The target was a pentapeptide repeat-containing protein from Enterobacteriaceae.

Target sequence: MNLNAKRQGAMPLSLQNTQRNTISDLNGLIENRQLVGLNIRGEKISAIIYRSNLSEISFRDICFSYLTLNRCCLENITFENCDMRNVCFSHSVVTKPIVFRGCQVAGMRLMNMHRRMFVFEECSGVGQILIA

Starting nanobody (VHH), numbered sequentially along the chain: QVQLQESGGGLVQPGGSLRLSCAASGSISDDNFGGWYRQVPGKERELVATIYGAGRTTFADSARGRFTISRGNAKNTVYLQMNNLKPEDTAVYYCWSFDLFSEDALTWGQGTQVTVSS

In silico complex, binder last:
Amino acid sequence: MNLNAKRQGAMPLSLQNTQRNTISDLNGLIENRQLVGLNIRGEKISAIIYRSNLSEISFRDICFSYLTLNRCCLENITFENCDMRNVCFSHSVVTKPIVFRGCQVAGMRLMNMHRRMFVFEECSGVGQILIA
Amino acid sequence: QVQLQESGGGLVQPGGSLRLSCAASGSISDDNFGGWYRQVPGKERELVATIYGAGRTTFADSARGRFTISRGNAKNTVYLQMNNLKPEDTAVYYCWSFDLFSEDALTWGQGTQVTVSS
């Protein structure tokens, strides 16, 4: 058990996942993790990712049940052929581009985010992204 | 600043039911999310159920169909209704609350023991 646990309660040691094909913990509450080089495809994702670093992540062919990225550092993330309606980026920093290719992005939420590093290619619904 | 108070744990026979409650103190925004993890000693925590800001819910495969998660009318309380309990549901159950607008967004409860044994 690591010492990164919050004052109120302990979380298990963060899982460092250097594998490129599988993410075993991208469901539920994910906190203080380093997620690197993951390729996620065709699966339901239902997660809150909090105070974590995500790098070199590819999401492909996903209709998200729920995904919130809150207070994360994000770099070089790609979404391909995904339905982003249930996705929220919140209070996060983007240091290298997040690219959306062939995605439905209407209803995607950006909360306290700078979108200059968001790149949309062949997406529908860009004018209907909810910005707060 | 926000504190969570859990209740409802205890000893129950297989096939029985329990209802866990997680009451938040202090101010909570309408975008607050809640959920329950459980932990068997020596194992990592396992997600049990989550209720999201729009009312959507998710469950672990082991809980699906047997457990229900809901909010109270004031939205300061999250409930986990556990039916048809099995010995493998024995664990310490932790509630958590996530507030998108709070500086310290994540809060954990102290845990409540659920024991299912004949």
């Amino acid at each position: 058990m690591n010492l990164n646990a919050k004052r109120q309660g302990a979380m298990p040691l963060s899982l460092q996942n250097t594998q490129r094909n599988t993410i075993s913990d991208l469901n539920g509450l994910i906190e203080n993790r380093q997620l690197v080089g993951l390729n996620i495809r065709g699966e339901k994702i239902s997660a809150i990712i909090y105070r974590s670093n995500l790098s070199e992540i590819s999401f492909r062919d996903i209709c998200f049940s729920y995904l919130t990225l809150n207070r994360c550092c994000l770099e070089n993330i790609t979404f391909e052929n995904c339905d982003m309606r249930n996705v929220c980026f919140s209070h996060s920093v983007v240091t290298k581009p997040i690219v959306f290719r062939g995605c439905q992005v209407a209803g995607m939420r950006l909360m306290n985010m700078h979108r200059r590093m968001f790149v949309f290619e062949e997406c529908s619904g860009v004018g209907q992204i909810l910005i707060a | 600043q926000v504190q969570l108070q859990e209740s409802g744990g205890g000893l129950v026979q297989p096939g029985g039911s329990l209802r866990l409650s997680c009451a938040a103190s202090g101010s909570i925004s309408d975008d607050n999310f809640g959920g329950w993890y459980r932990q068997v000693p020596g194992k990592e925590r396992e997600l049990v159920a989550t209720i999201y800001g729009a009312g959507r819910t998710t469950f672990a495969d082991s809980a699906r169909g047997r457990f229900t998660i809901s909010r109270g009318n004031a939205k300061n309380t999250v409930y986990l209704q556990m039916n048809n309990l099995k010995p493998e549901d024995t664990a310490v159950y932790y509630c958590w609350s996530f507030d998108l607008f709070s500086e310290d967004a994540l809060t954990w409860g102290q845990g409540t023991q659920v024991t299912v044994s004949s």

All structures and effects on binding described here were computed, not measured.

## Variant 1: F101->W

In the starting design, F101 in the binder's CDR3 lay against target M111. With F101->W, predicted binding was improved, and the variant became the parent for the next edit.

The tryptophan kept the contact with target M111 and also reached target H91, probably because its larger ring could span both side chains. Other changes may have contributed: the backbone of binder L100 formed a hydrogen bond to target N70, and binder Q3 and W108 met target Q8 and A10, respectively.

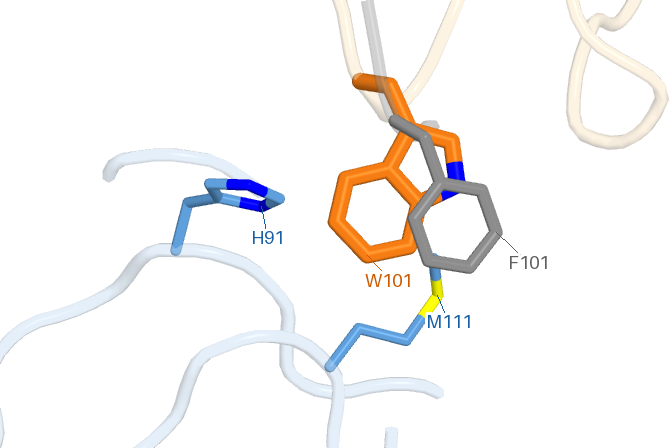
F101->W beside target H91 and M111, with the old side chain in gray, the new one in orange and target residues in blue. The close-ups each come from a single predicted structure, whose polar contacts are dashed; the text counts only contacts that most of the models share.

## Variant 2: Y52->F

The edit Y52->F removed the hydroxyl from a CDR2 ring that rested on target Y66. Predicted binding was reduced, and the parent was kept.

The phenylalanine still met target Y66, but the binder shifted, and its framework residues Q3, R45 and Y94 lost their contacts with target Q8, L15 and P12. The cost may have come from that movement, although the local contacts did not explain why removing the hydroxyl would cause it.

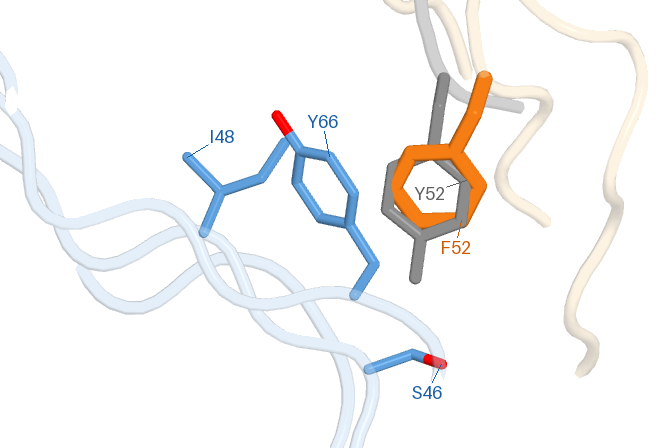
Y52->F with target S46, I48 and Y66.

## Variant 3: Y52->F, G53->P and S102->A

Here Y52->F was combined with G53->P in CDR2 and S102->A in CDR3. In the parent, Y52 touched target Y66, G53 had no persistent partner on the target, and S102 made a hydrogen bond through its backbone to target R71. Together the edits improved predicted binding, and all three were carried forward.

The contacts at these positions stayed as they were, including the backbone bond, which did not need the serine hydroxyl. Replacing a flexible glycine with proline may have steadied CDR2 in a useful shape. Since Y52->F alone had been unfavorable, one or both of its companions presumably made the difference, but their effects could not be separated.

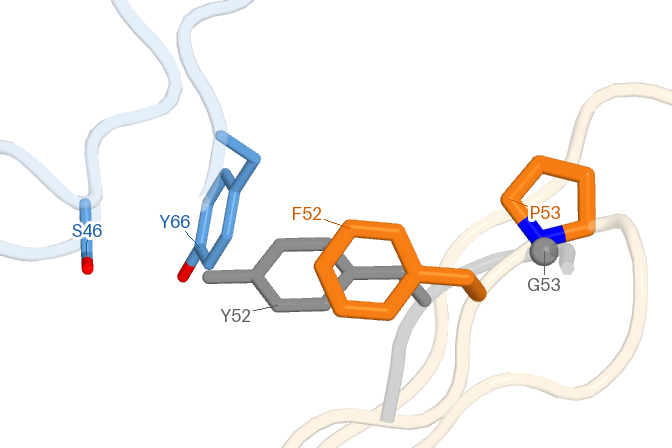
Y52->F and G53->P near target S46 and Y66.

## Variant 4: G34->M

Binder G34, in CDR1, made no lasting contact with the target. The edit G34->M greatly reduced predicted binding and was discarded.

The methionine found no partner on the target either, while binder Q3 and R45 lost their contacts with target Q8 and L15. A long side chain in a space shaped around glycine may have disturbed the nanobody's own packing, though the interface contacts offered no direct explanation.

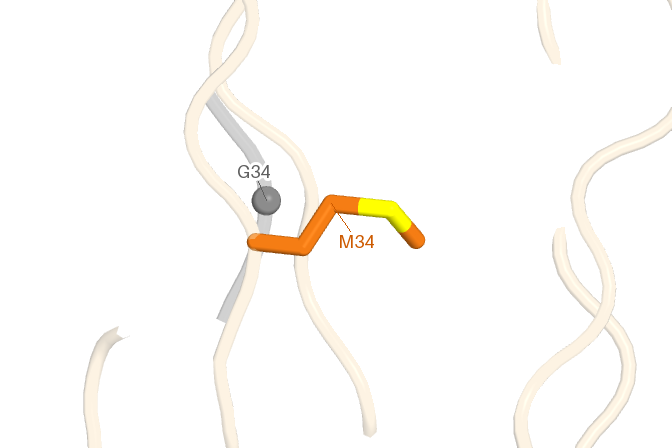
G34->M, with no target residue close enough to be drawn.

## Variant 5: L100->W

The edit L100->W enlarged a CDR3 residue whose side chain touched target M111 and whose backbone bonded to target N70. Predicted binding was sharply reduced, so the leucine stayed.

The tryptophan spread across target C88, S90, R109 and M111. However, the binder moved, the backbone bond was lost, and binder Q3 and Y94 gave up hydrogen bonds to target Q8 and S14. The bulky indole apparently fitted only at the expense of the wider interface.

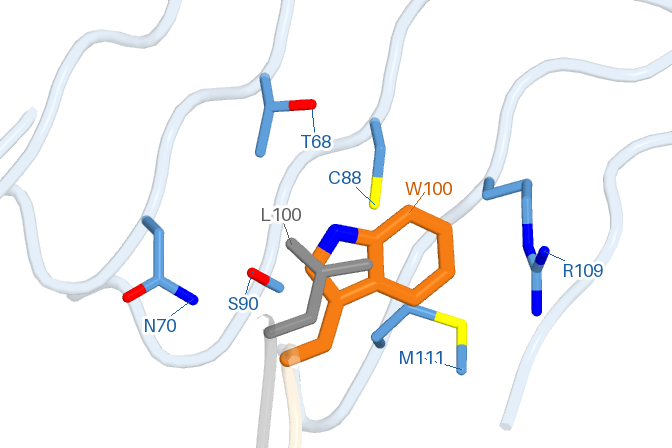
L100->W among target N70, C88, S90, R109 and M111.

## Variant 6: D104->V

In CDR3, D104 formed a salt bridge with target R51. After D104->V, predicted binding was reduced, and the edit was not retained.

The valine only grazed target Y50, and a backbone hydrogen bond between binder W108 and target G9 disappeared. The simplest reading was that a small hydrocarbon side chain offered too little packing to replace the charge pairing with arginine.

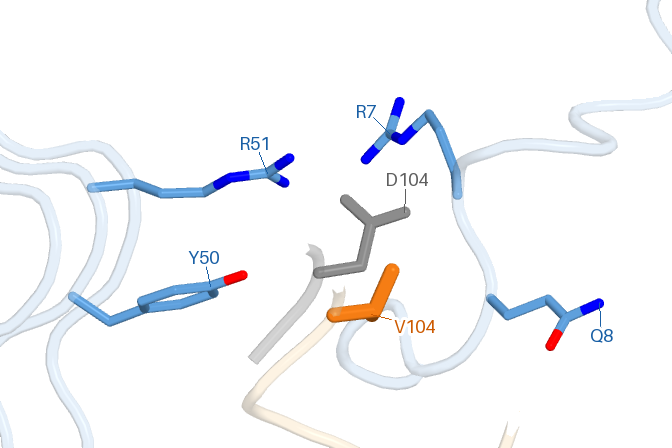
D104->V with target R7, Q8, Y50 and R51.

## Variant 7: L100->E

The edit L100->E placed a negative charge where the binder's leucine lay against target M111 and made its backbone bond to target N70. The result was reduced predicted binding, and the parent stood.

The glutamate kept the M111 contact and formed a salt bridge with target R109, but binder D31 lost its own bridge to that arginine. The binder also shifted, gaining contacts with target G28 and S65 while losing the backbone bond and its hold on target Q8. The two acids probably competed for one partner, so the new salt bridge merely replaced an existing one.

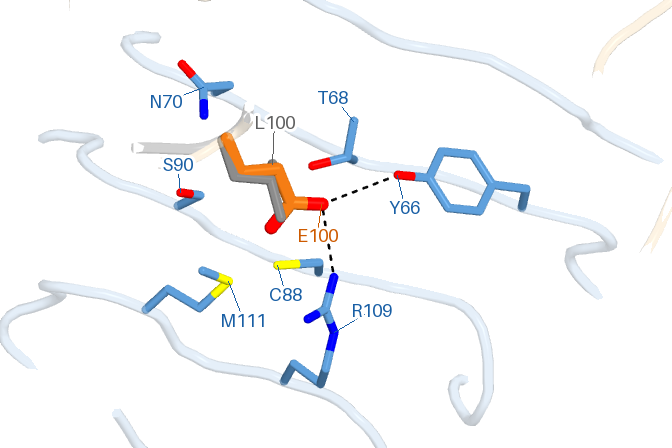
L100->E near target N70, R109 and M111.

## Variant 8: D31->N

Binder D31, in CDR1, paired with target R109 and also touched target M111. The edit D31->N preserved its approximate shape while removing its charge. Predicted binding was greatly reduced, and the aspartate was kept.

The asparagine scarcely reached target R109. Elsewhere, binder L47 gained a contact with target G28, and binder Q3 lost its hydrogen bond to target Q8. So large an effect from exchanging an acid for its amide suggested that the charge itself mattered at this position.

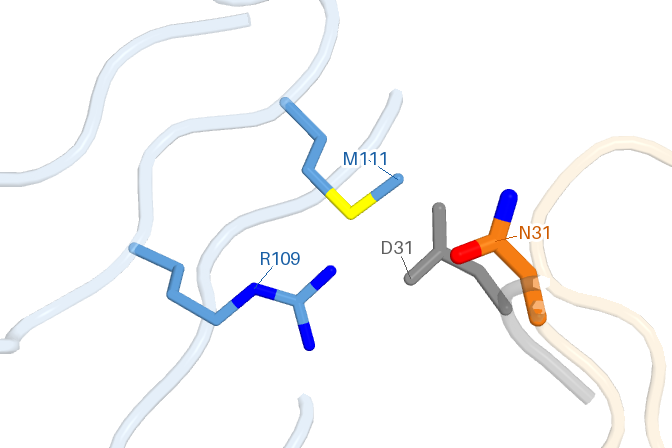
D31->N beside target R109 and M111.

## Variant 9: F33->S

The edit F33->S replaced a CDR1 ring that lay on target I48 with a small polar side chain. Predicted binding was improved, making this variant the new parent.

The serine only brushed target I48 and Y66, but binder F52 now packed against target A47 and I48, and binder L47 met target G28. Removing one ring seems to have let another settle onto the same hydrophobic patch. That rearrangement apparently outweighed the loss of contacts from binder Q3 and Y94 to target Q8 and S14.

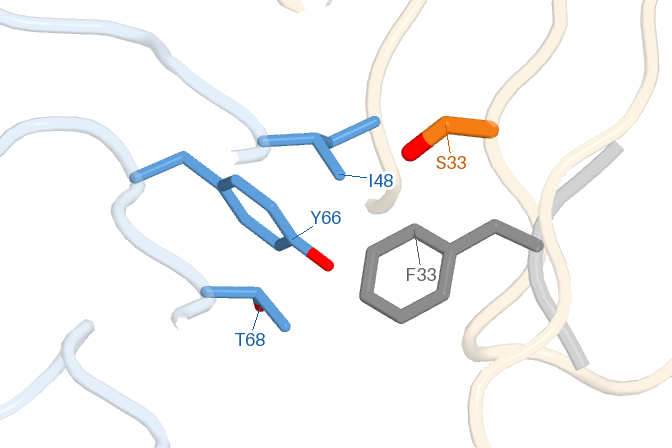
F33->S with target I48, Y66 and T68.

## Variant 10: T50->P

Binder T50, in CDR2, made only glancing contact with target G28 and L29. With T50->P, predicted binding was reduced, and the threonine remained.

The proline had no stable contact with the target, although binder L100 and A102 gained backbone bonds to target N70 and R71, and binder T107 met target G9. These gains did not account for the outcome. This part of a nanobody normally forms a β-strand, which proline may have strained because it restricts the backbone and lacks an amide hydrogen.

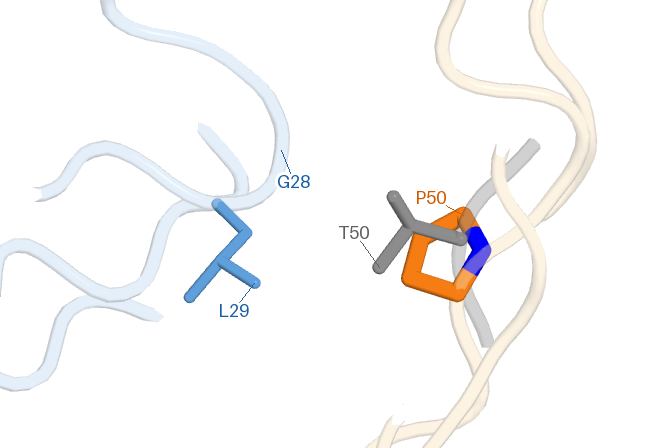
T50->P near target G28 and L29.

## Variant 11: F52->Y

By this stage, binder F52 lay against target S46, A47, I48 and Y66, and F52->Y restored its original hydroxyl. Predicted binding was essentially unchanged, so the parent kept phenylalanine.

The tyrosine preserved the packing and added hydrogen bonds to the backbone of target G28 and S46. Those bonds may only have repaid the cost of taking the hydroxyl out of water. Tyrosine had been preferred in the setting of variant 2, which suggested that the value of the hydroxyl depended on the surrounding binder residues.

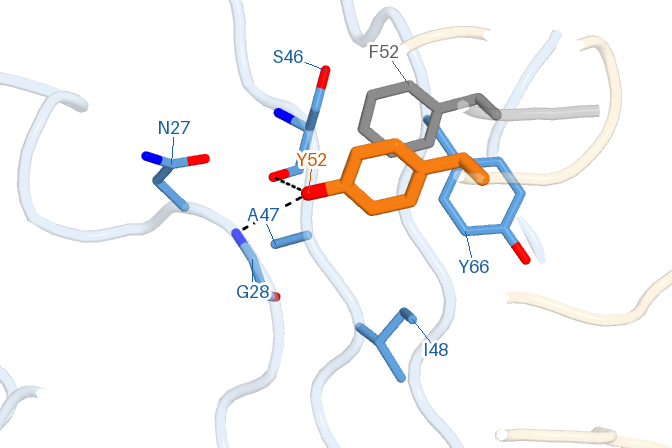
F52->Y among target G28, S46, A47, I48 and Y66.

## Variant 12: R56->E, F98->G and L100->E

This variant joined R56->E in CDR2 with F98->G and L100->E in CDR3. Binder R56 had touched target S65, F98 had covered target I48, Y50 and N70, and L100 had rested on target M111. Predicted binding was strongly reduced, and none of the edits was kept.

In a shifted pose, binder E56 formed a hydrogen bond to target S46, while E100 bonded to target T68 and S90 and paired with target R109. Binder G98 made no steady contact, D31 again lost its salt bridge, and Y37 lost its bond to the backbone of target L29. The missing ring and the competition for the arginine were both plausible causes, but no single edit could be blamed.

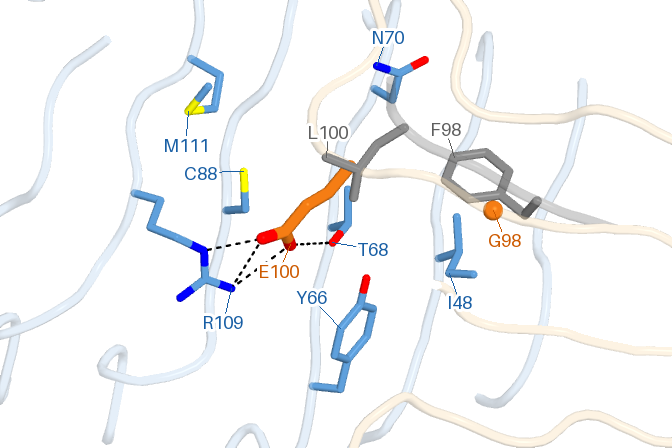
L100->E and F98->G with target I48, T68, N70, R109 and M111.

## Variant 13: F98->Q

The single edit F98->Q put a flexible amide in place of the binder ring that contacted target I48, Y50 and N70. A large reduction in predicted binding followed, and the phenylalanine was retained.

The glutamine formed hydrogen bonds to target Y66 and T68, but the ring's contacts were gone and the binder sat differently. Polar bonds seemed a poor substitute for a broad nonpolar surface against isoleucine and tyrosine, a reading also consistent with the glycine in variant 12.

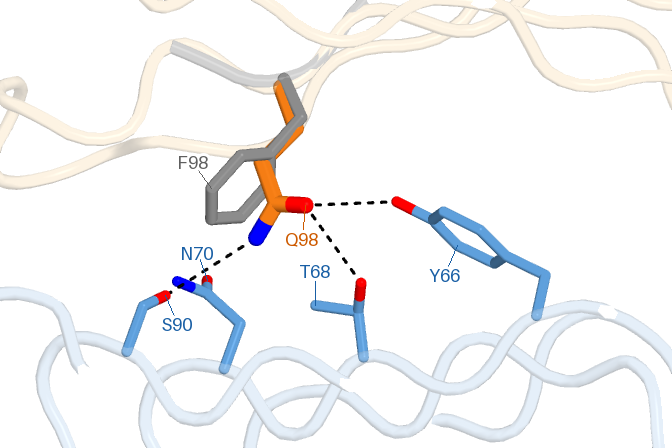
F98->Q near target Y66, T68, N70 and S90, with the old binder superimposed on the new pose.

## Variant 14: R56->I

Binder R56 lay against target S65, and R56->I exchanged its long, charged side chain for a compact hydrophobic one. This improved predicted binding, and the variant became the parent.

The isoleucine touched the same serine, so the contacts alone did not explain the gain. The arginine had formed no salt bridge with the target, and isoleucine may have supplied similar packing with less cost in lost flexibility and hydration.

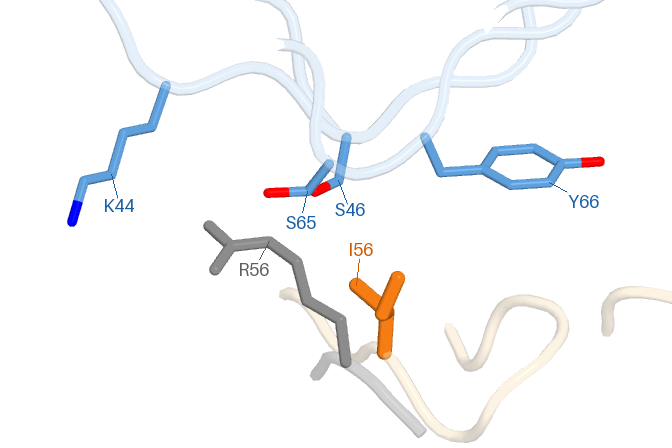
R56->I with target K44, S46, S65 and Y66.

## Variant 15: L100->Y

The edit L100->Y introduced a phenol ring where the binder's leucine touched target M111. Predicted binding was about the same, and the parent was left in place.

The tyrosine packed against target T68, C88 and M111, formed a hydrogen bond to target R109, and bonded through its backbone to target N70. Unlike tryptophan and glutamate, it was accommodated without a shift of the binder, which may explain why it was tolerated. Its additional contacts nevertheless brought no clear advantage.

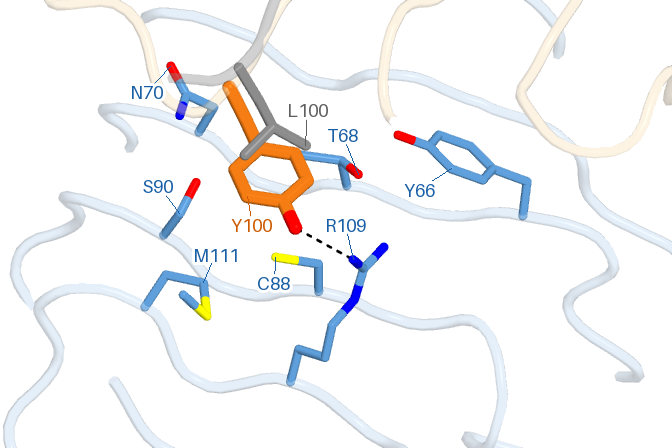
L100->Y among target T68, N70, C88, R109 and M111.

## The final design and what the predictions favored

The best design was variant 14, which carried F33->S, Y52->F, G53->P, R56->I, F101->W and S102->A. Its predicted binding was greatly improved over that of the starting nanobody, and its interface was modelled with confidence.

Final sequence: QVQLQESGGGLVQPGGSLRLSCAASGSISDDNSGGWYRQVPGKERELVATIFPAGITTFADSARGRFTISRGNAKNTVYLQMNNLKPEDTAVYYCWSFDLWAEDALTWGQGTQVTVSS

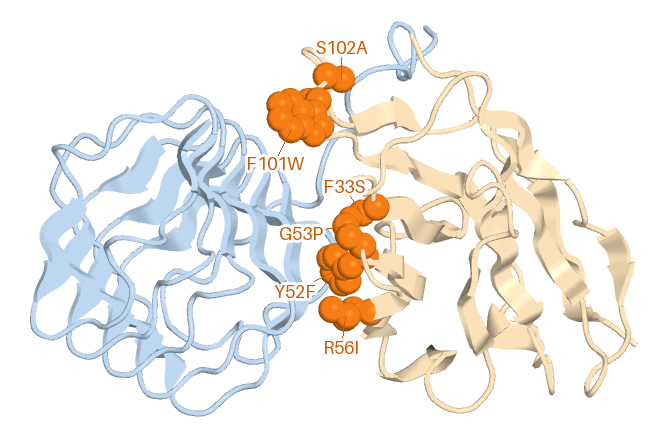
The final complex, with the target in pale blue, the binder in pale orange and the side chains that differ from the start as orange spheres.

The predictions favored hydrophobic and aromatic cover for the target strands bearing L29, I48, Y50 and Y66. Binder F52, W96, F98 and L106 supplied much of it, while framework residues Y37, R45 and W108 extended the interface from target L29 to A10 and M11. Among the binder positions tested, 98 did best with its aromatic ring, and 52 accepted either phenylalanine or tyrosine in the later setting. A small residue was preferred at 33, isoleucine at 56 beside target S65, and tryptophan at 101 against target M111. Binder P53 and A102 were supported only as part of a combination.

Among polar contacts, the predictions most clearly favored an acid at binder position 31 to pair with target R109. Aspartate was also preferred to valine at binder 104, although its bridge to target R51 was not among the final contacts. On the binder, they disfavored a competing acid or a tryptophan at 100, where leucine or tyrosine served, as well as methionine at 34 and proline at 50. Added contacts were an unreliable guide: every variant that shifted the binder's pose had reduced predicted binding, even when the edited residue gained partners.